Substitutions in a nanobody modelled against a chemoreceptor zinc-binding domain

The target is a chemoreceptor zinc-binding domain-containing protein from Guyparkeria: MSASSQTLPDSFDYQAFIDGFEEVTYWHFDWYSRIMAVLLYNTPRPTLSEHECRFGRFLESHGAPPGRQGEFDKVHQLHVKMHKAADTLITSAEGGEQAEREAFDEFVELQSLFLATCFNLMRDAYSDSCELAQRQGMTPTI

The starting nanobody is: EVQLVESGGGLVQAGGSLRLSCVASGITLSNRFNAWYRQPPGNERDWVATIGKSFSIEADSVKGRFTVSRDNAKNTLYLQMNSLEPEDTATYYCWDHNSGIWGQGTLVTVSS

Modelled complex:
Amino acid sequence: MSASSQTLPDSFDYQAFIDGFEEVTYWHFDWYSRIMAVLLYNTPRPTLSEHECRFGRFLESHGAPPGRQGEFDKVHQLHVKMHKAADTLITSAEGGEQAEREAFDEFVELQSLFLATCFNLMRDAYSDSCELAQRQGMTPTI
Amino acid sequence: EVQLVESGGGLVQAGGSLRLSCVASGITLSNRFNAWYRQPPGNERDWVATIGKSFSIEADSVKGRFTVSRDNAKNTLYLQMNSLEPEDTATYYCWDHNSGIWGQGTLVTVSS
């Protein structure tokens, strides 16, 4: 049995979410950098499946923080779009074609919004956990 | 002074359509991420759609029914809402991601 929080079953574990989400966000930035390396230097590609990457697996195994489903869904959709955009770019490159400028620019723009959205969600989750701790007379965990 | 001013809300019958507008001043929308959010009565604010320079995305609950767009010449963000359902009843807010500025909201009420 894996170690888990001793809170009530219907309590949201903010610390586990924030720590896990931060980690997979870091690895998805690493994934983005590896896609760029493929496009620039023809290095071996990472997975193009949104289901196989660490970020995708986190999304499939975790629910949104309470009251934050909308931002969590936005992250989901951006993640899918990034993998589709990367697949298009990699497929063109492997076919011997230089990526169309518009497709490349879209991929860069998706990364920008994706990271900003992830950081906002983490900040909101942290703020929520602090508010909950204050209402319970407890010291915030972060 | 950056301002976002929503308009176009009102009462509409289920199955009907509305177009919301958000006029920006103090910033130029064309190179920014802008979004529509909505807050149903008694509920949290929920994401509806986002538009950037090269793409847009919509929440699954409104995909195929709602379309976000921008008119750069008028510095205006739009939300075209079709096939409206009573659960679409909410105050709709315009948001600029880059500045973090929200509009004041426009109420949409969908009656059965």
């Amino acid at each position: 049995m894996s170690a888990s929080s001793q809170t009530l079953p219907d309590s949201f574990d903010y610390q586990a979410f924030i720590d896990g989400f931060e980690e997979v966000t870091y690895w998805h930035f690493d994934w983005y950098s590896r896609i760029m390396a493929v496009l620039l230097y023809n290095t071996p590609r990472p997975t193009l499946s949104e289901h196989e990457c660490r970020f995708g697996r986190f999304l499939e195994s975790h629910g949104a923080p309470p009251g934050r489903q909308g931002e969590f869904d936005k992250v989901h959709q951006l993640h899918v779009k990034m993998h589709k955009a990367a697949d298009t770019l990699i497929t063109s490159a492997e076919g011997g074609e230089q990526a169309e400028r518009e497709a490349f620019d879209e991929f860069v723009e998706l990364q920008s919004l994706f990271l900003a959205t992830c950081f906002n969600l983490m900040r909101d989750a942290y703020s929520d956990s602090c508010e909950l701790a204050q209402r319970q007379g407890m010291t915030p965990t972060i | 002074e950056v301002q976002l001013v929503e308009s176009g809300g009102g009462l509409v019958q289920a199955g009907g359509s509305l177009r919301l507008s958000c006029v920006a001043s103090g910033i130029t929308l064309s190179n920014r991420f802008n979004a529509w959010y909505r807050q149903p009565p008694g509920n949290e604010r929920d994401w509806v759609a986002t538009i950037g320079k090269s793409f847009s995305i919509e929440a699954d609950s409104v995909k195929g029914r709602f379309t976000v767009s921008r008119d750069n010449a008028k510095n205006t963000l739009y939300l075209q809402m079709n096939s409206l359902e009573p659960e679409d009843t909410a105050t709709y807010y315009c948001w600029d991601h880059n500045s973090g500025i929200w509009g004041q909201g426009t109420l949409v009420t969908v009656s059965s």

The site is largely helical. Target L78, L110 and L113 offer a hydrophobic patch, bordered by basic K74 and K81 and acidic E106 and E109. The nanobody covers it with F33 from CDR1 and F55 and I57 from CDR2, while its framework residues Y37 and W47 meet target E71 and K74, respectively. Numbering is sequential along each chain, and all substitutions are in the nanobody. Structures and effects alike come from comparing computed models, with nothing measured.

The first variant is E58Y+H97L. E58 hydrogen-bonds through its backbone to target Q77, and H97, in CDR3, only grazes target A116 and N120. The pair is predicted to boost binding and becomes the working design. Y58 keeps the backbone bond, L97 rests against target A116, and nanobody T50 gains contact with target L113. Closer nonpolar packing may explain the gain, though neither substitution is tested alone.

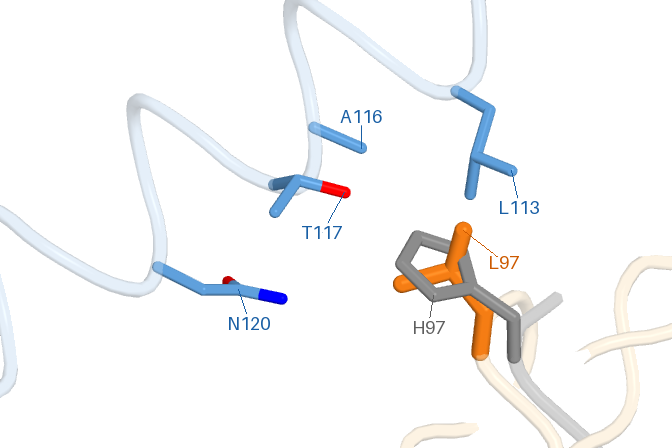
H97L near target L113, A116, T117 and N120, with the old side chain gray, the new one orange and target residues blue. These views use one predicted model apiece and draw its polar contacts as dashes; the discussion ignores those that don't recur across predictions.

F33W+Y58Q alters the ring lying on target E109, S112 and L113, along with the residue whose backbone binds target Q77. Predicted affinity falls sharply, and the variant is dropped. The model finds no reliable placement for the nanobody. An indole may be too large at position 33, but Q58 could share the blame.

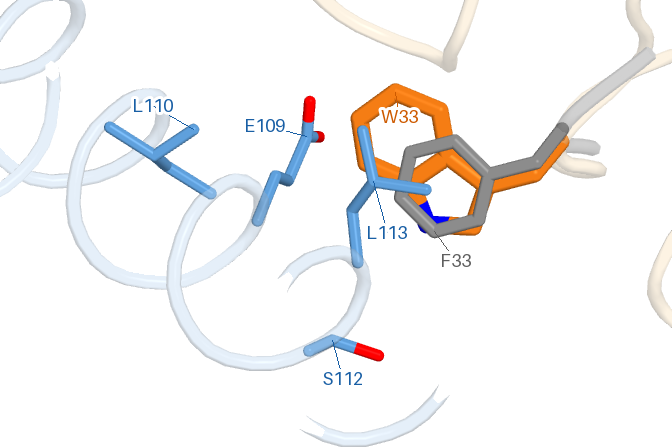
F33W beside target E109, L110, S112 and L113.

In T50P+G52E, the threonine being replaced hydrogen-bonds to target K74 and touches L113, while the glycine sits just within reach of target E109. This scores far below the working design, with no dependable binding mode. Proline lacks the hydroxyl and may distort the strand, and E52 would probably put one carboxylate beside another.

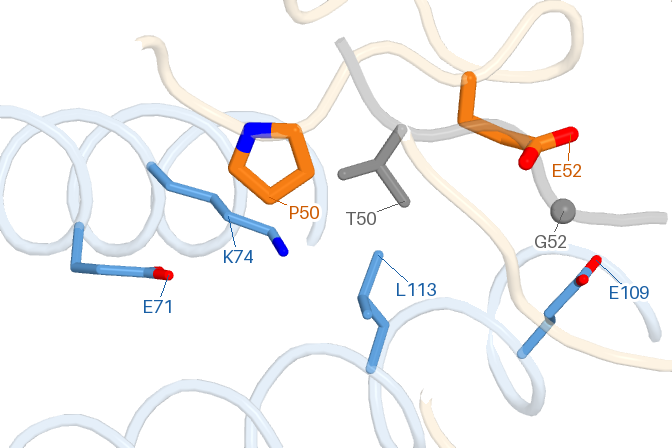
T50P+G52E overlaid on the earlier pose, with target E71, K74, E109 and L113.

T28I+G52A+L97Q changes a CDR1 residue with no lasting target contact, the glycine near target E109 and the leucine on target A116. It is predicted to bind better and becomes the working design. A52 packs against target E109, and Q97 hydrogen-bonds to target K74, T117 and N120, while I28 stays clear of the interface. Nanobody T50 and F55 add packing on target K74 and K81, respectively, although D60 loses its bond to target Q77. An amide plausibly suits the polar surroundings of position 97 better than leucine, and the methyl at 52 may fill a small gap.

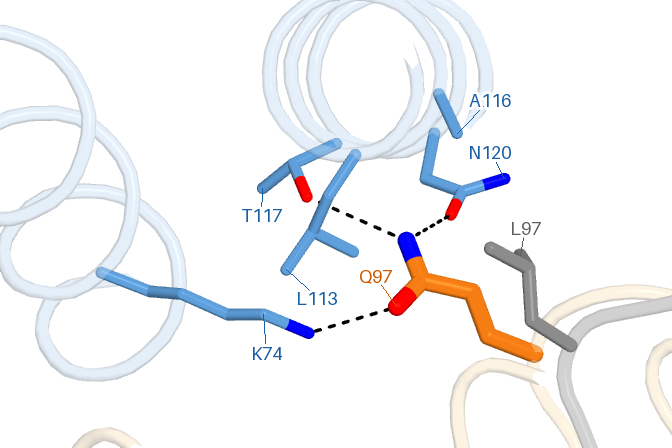
L97Q among target K74, L113, A116, T117 and N120.

Next comes I28T+S54D+G100D. Of the old residues only S54 is steadily engaged, touching target E106 and hydrogen-bonding to E109 through both side chain and backbone. The calculation strongly disfavors the variant, which is set aside. D54 lies close to target E106, and the nanobody shifts, gaining a salt bridge from R32 to target E109 but losing the bond from Y37 to target E71. T28 and D100 make no persistent contact, so repulsion at position 54 is the likeliest cause.

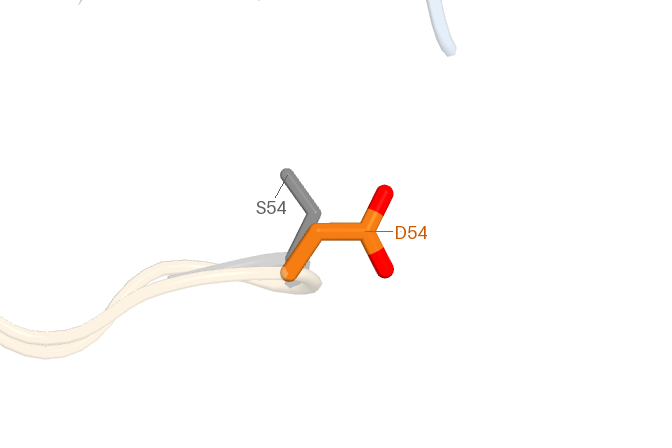
S54D with the old binder laid onto the new pose, where no target residue is near enough to draw.

F33K+T50P+I57G replaces the ring on target E109, S112 and L113, the threonine bonded to target K74, and the isoleucine against target K74, L78 and K81. It is predicted to diminish binding greatly, and no trustworthy complex emerges. Stripping hydrophobic cover from both sides of the patch could account for this, as could the proline.

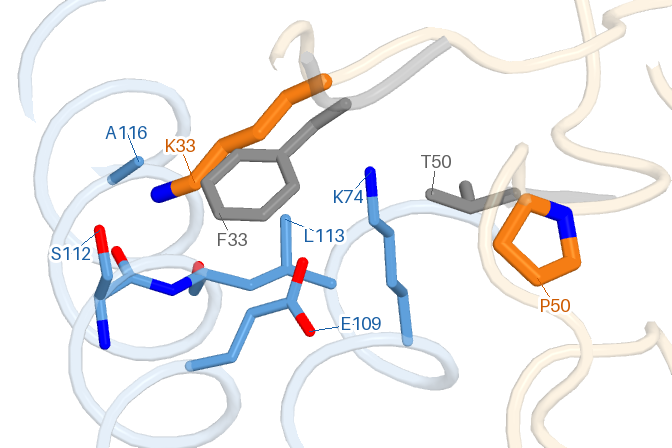
F33K+T50P superposed on the earlier pose, near target K74, E109, S112, L113 and A116.

F33W+F55P+I57T revisits positions 33 and 57 and also changes F55, which spans target K81, E109, L110 and L113. The variant scores far below the working design, and its placement is uncertain. Proline and threonine offer less nonpolar surface, which a larger ring at 33 apparently cannot make up.

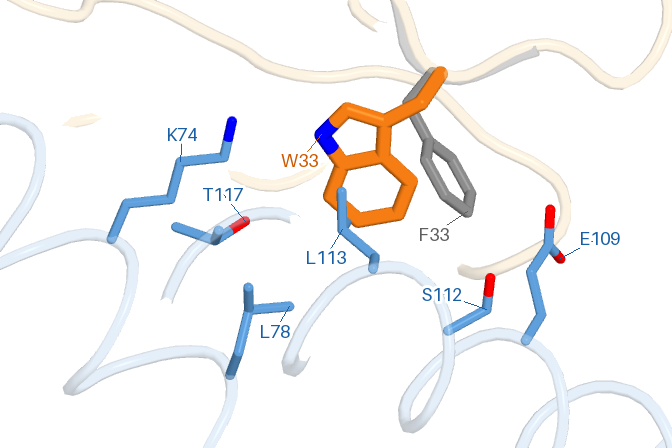
F33W placed on the earlier pose, with target K74, L78, E109, S112, L113 and T117.

S54T+F55G+I57L stays within CDR2, changing the serine bonded to target E109 and the two side chains that flank target K81. Predicted affinity falls steeply, with no credible pose. The threonine and leucine are conservative replacements, so losing the whole ring at 55 is the natural suspect.

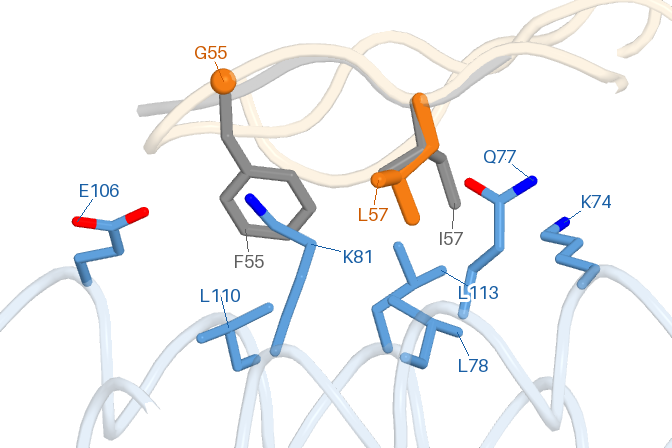
I57L+F55G set on the earlier pose, facing target K74, Q77, L78, K81, L110 and L113.

In R32H+S54R+G100D, neither R32 nor G100 has a stable target contact beforehand, while S54 lies against target E106 and E109. The calculation favors this variant, and it becomes the working design. R54 runs along target D105, E106 and E109, forming salt bridges with D105 and E109 and keeping the backbone bond. D100 pairs with target R123, nanobody F55 now reaches target E106, and H32 remains uninvolved. Charge complementarity at both ends of the site is the likely reason. G100D also accompanied S54D, so the contrast points toward position 54, although positions 28 and 32 differ too.

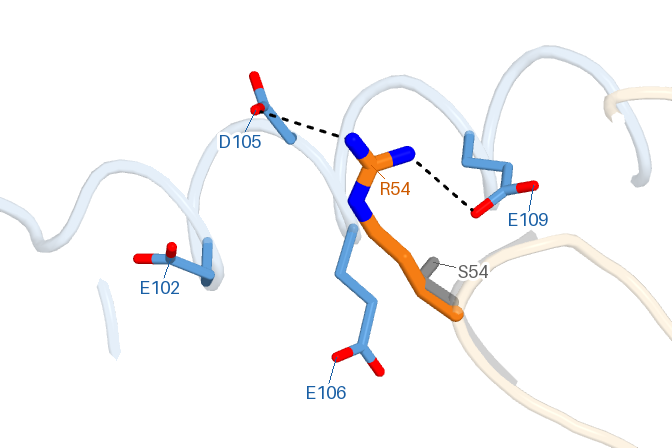
S54R alongside target E102, D105, E106 and E109.

F33R+F55Y+I57A changes the three side chains that together cover target L78, L110 and L113. It is predicted to bind much worse and gives no convincing complex. Arginine might seem suited to nearby target E109, but each substitution makes this contact surface more polar or smaller, probably leaving the leucines poorly covered.

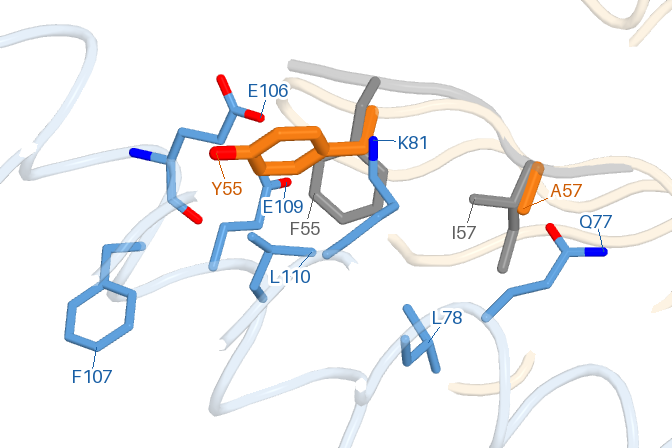
F55Y+I57A overlaid on the earlier pose, beside target Q77, L78, K81, E106, E109 and L110.

K53R+R54W+F55Y alters three neighbors: K53, whose backbone binds target E109, the arginine bridging to target D105 and E109, and the ring on target L110 and L113. The result scores far below the working design, without a well-defined pose. Tryptophan cannot form the salt bridges, and two enlarged rings side by side may crowd the loop.

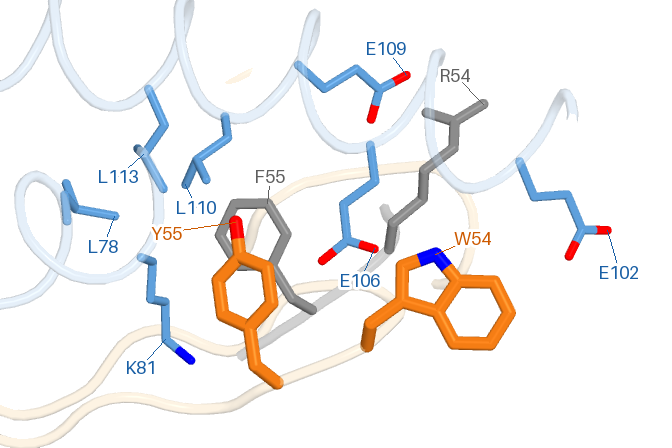
F55Y+R54W with target L78, K81, E102, E106, E109, L110 and L113.

S30L+N31D+N34I changes three CDR1 residues that have no consistent contact with the target. Predicted affinity is essentially unchanged, and the working design stays as it is. The new side chains do not engage the target either, which presumably explains the tolerance.

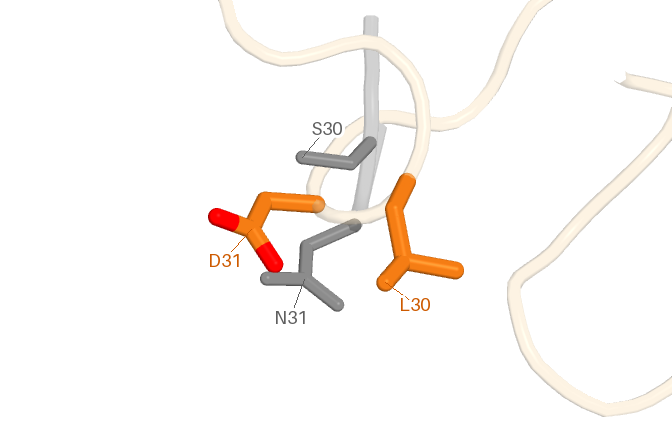
S30L+N31D, with no target residue close enough to be shown.

F33Y+F55L+Q97L modifies both rings on target L113 and the glutamine bonded to target K74, T117 and N120. It is predicted to diminish binding markedly and is not kept. Y33 gains a hydrogen bond to target S112 but leaves E109, L55 touches only target E109 and L110, and L97 trades its polar bonds for packing on target A116. Nanobody R54 also loses its salt bridge to target E109. The new bond seems too little to offset these losses.

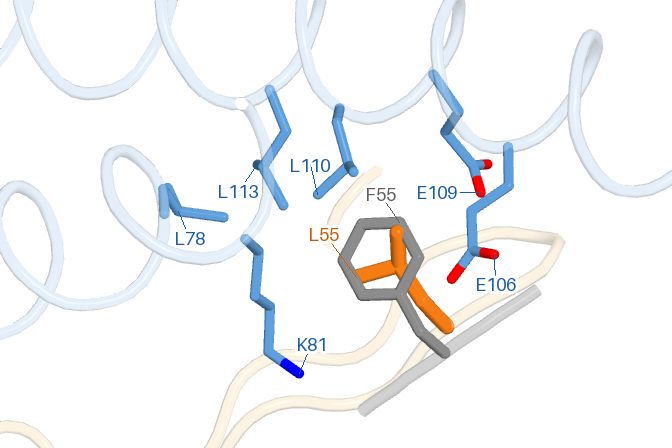
F55L near target L78, K81, E106, E109, L110 and L113.

K53R+R54Y+F55M again changes the three CDR2 residues that meet target E109, including the salt-bridging arginine. It scores about level with the working design, which is retained. The backbone bonds from 53 and 54 survive, Y54 stretches across target E102, D105, E106 and E109, and nanobody W95 gains contact with target N120. M55 touches only target E109 and L110. The added packing may compensate for what is lost, and neither R54 nor F55 appears indispensable.

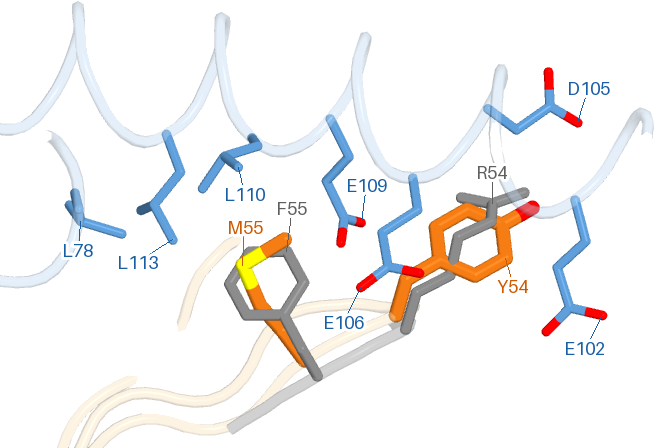
R54Y+F55M against target L78, E102, D105, E106, E109, L110 and L113.

R54F+F55E+Y58F replaces the arginine on the target's acidic stretch, the ring on target L110 and L113, and the tyrosine whose backbone binds target Q77. The calculation heavily disfavors it, leaving the pose unresolved. Since an aromatic residue was tolerated at 54, E55 is the stronger suspect: it would bury a charge among leucines, close to target E106 and E109.

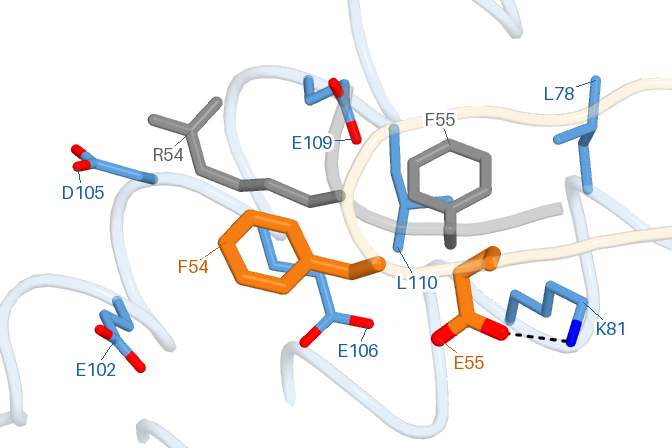
R54F+F55E with target L78, K81, E102, D105, E106, E109 and L110.

F33Y+F55Y+D100E adds a hydroxyl to each ring on target L113 and lengthens the partner of target R123. Predicted affinity falls a long way. Y33 hydrogen-bonds to target S112, Y55 bonds to the backbone of target E109, and E100 keeps the salt bridge. However, the rings touch fewer residues, and nanobody Q97 loses its bond to target N120. The contacts only partly explain so large a drop; burying the hydroxyls may cost more than their bonds return.

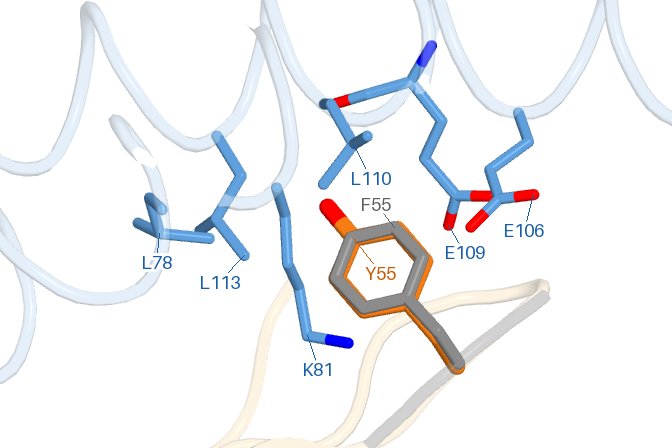
F55Y beside target L78, K81, E106, E109, L110 and L113.

The best design overall is the one reached with R32H+S54R+G100D. It carries T28I+R32H+G52A+S54R+E58Y+H97Q+G100D relative to the start and is predicted to bind far better, with a confidently modelled interface.

Its sequence is: EVQLVESGGGLVQAGGSLRLSCVASGIILSNHFNAWYRQPPGNERDWVATIAKRFSIYADSVKGRFTVSRDNAKNTLYLQMNSLEPEDTATYYCWDQNSDIWGQGTLVTVSS

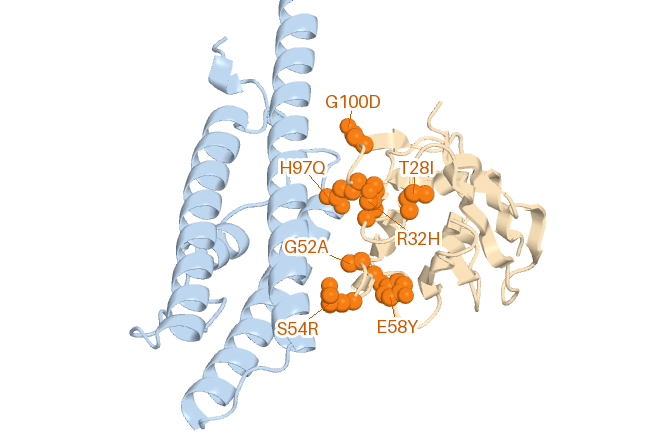
The final complex, with the target pale blue, the nanobody pale orange and side chains that differ from the start as orange spheres.

The predictions favor a nonpolar core of nanobody F33, F55 and I57 over target L78, L110 and L113. Every variant that changes 33 or 57 scores far lower, though always with other substitutions present, and methionine is the only replacement at 55 found in a variant that holds level. Around that core, the models favor a small alanine at 52, threonine at 50 for target K74, and glutamine at 97 for target K74, T117 and N120, with backbone bonds from 53 and 54 to target E109 and from 58 to target Q77. Position 54 suits arginine against the acidic helix, with tyrosine a possible alternative, and aspartate at 100 complements target R123. What the predictions discourage is acid at 52, 54 or 55, proline at 50 or 55, and extra polarity or bulk on the two core rings.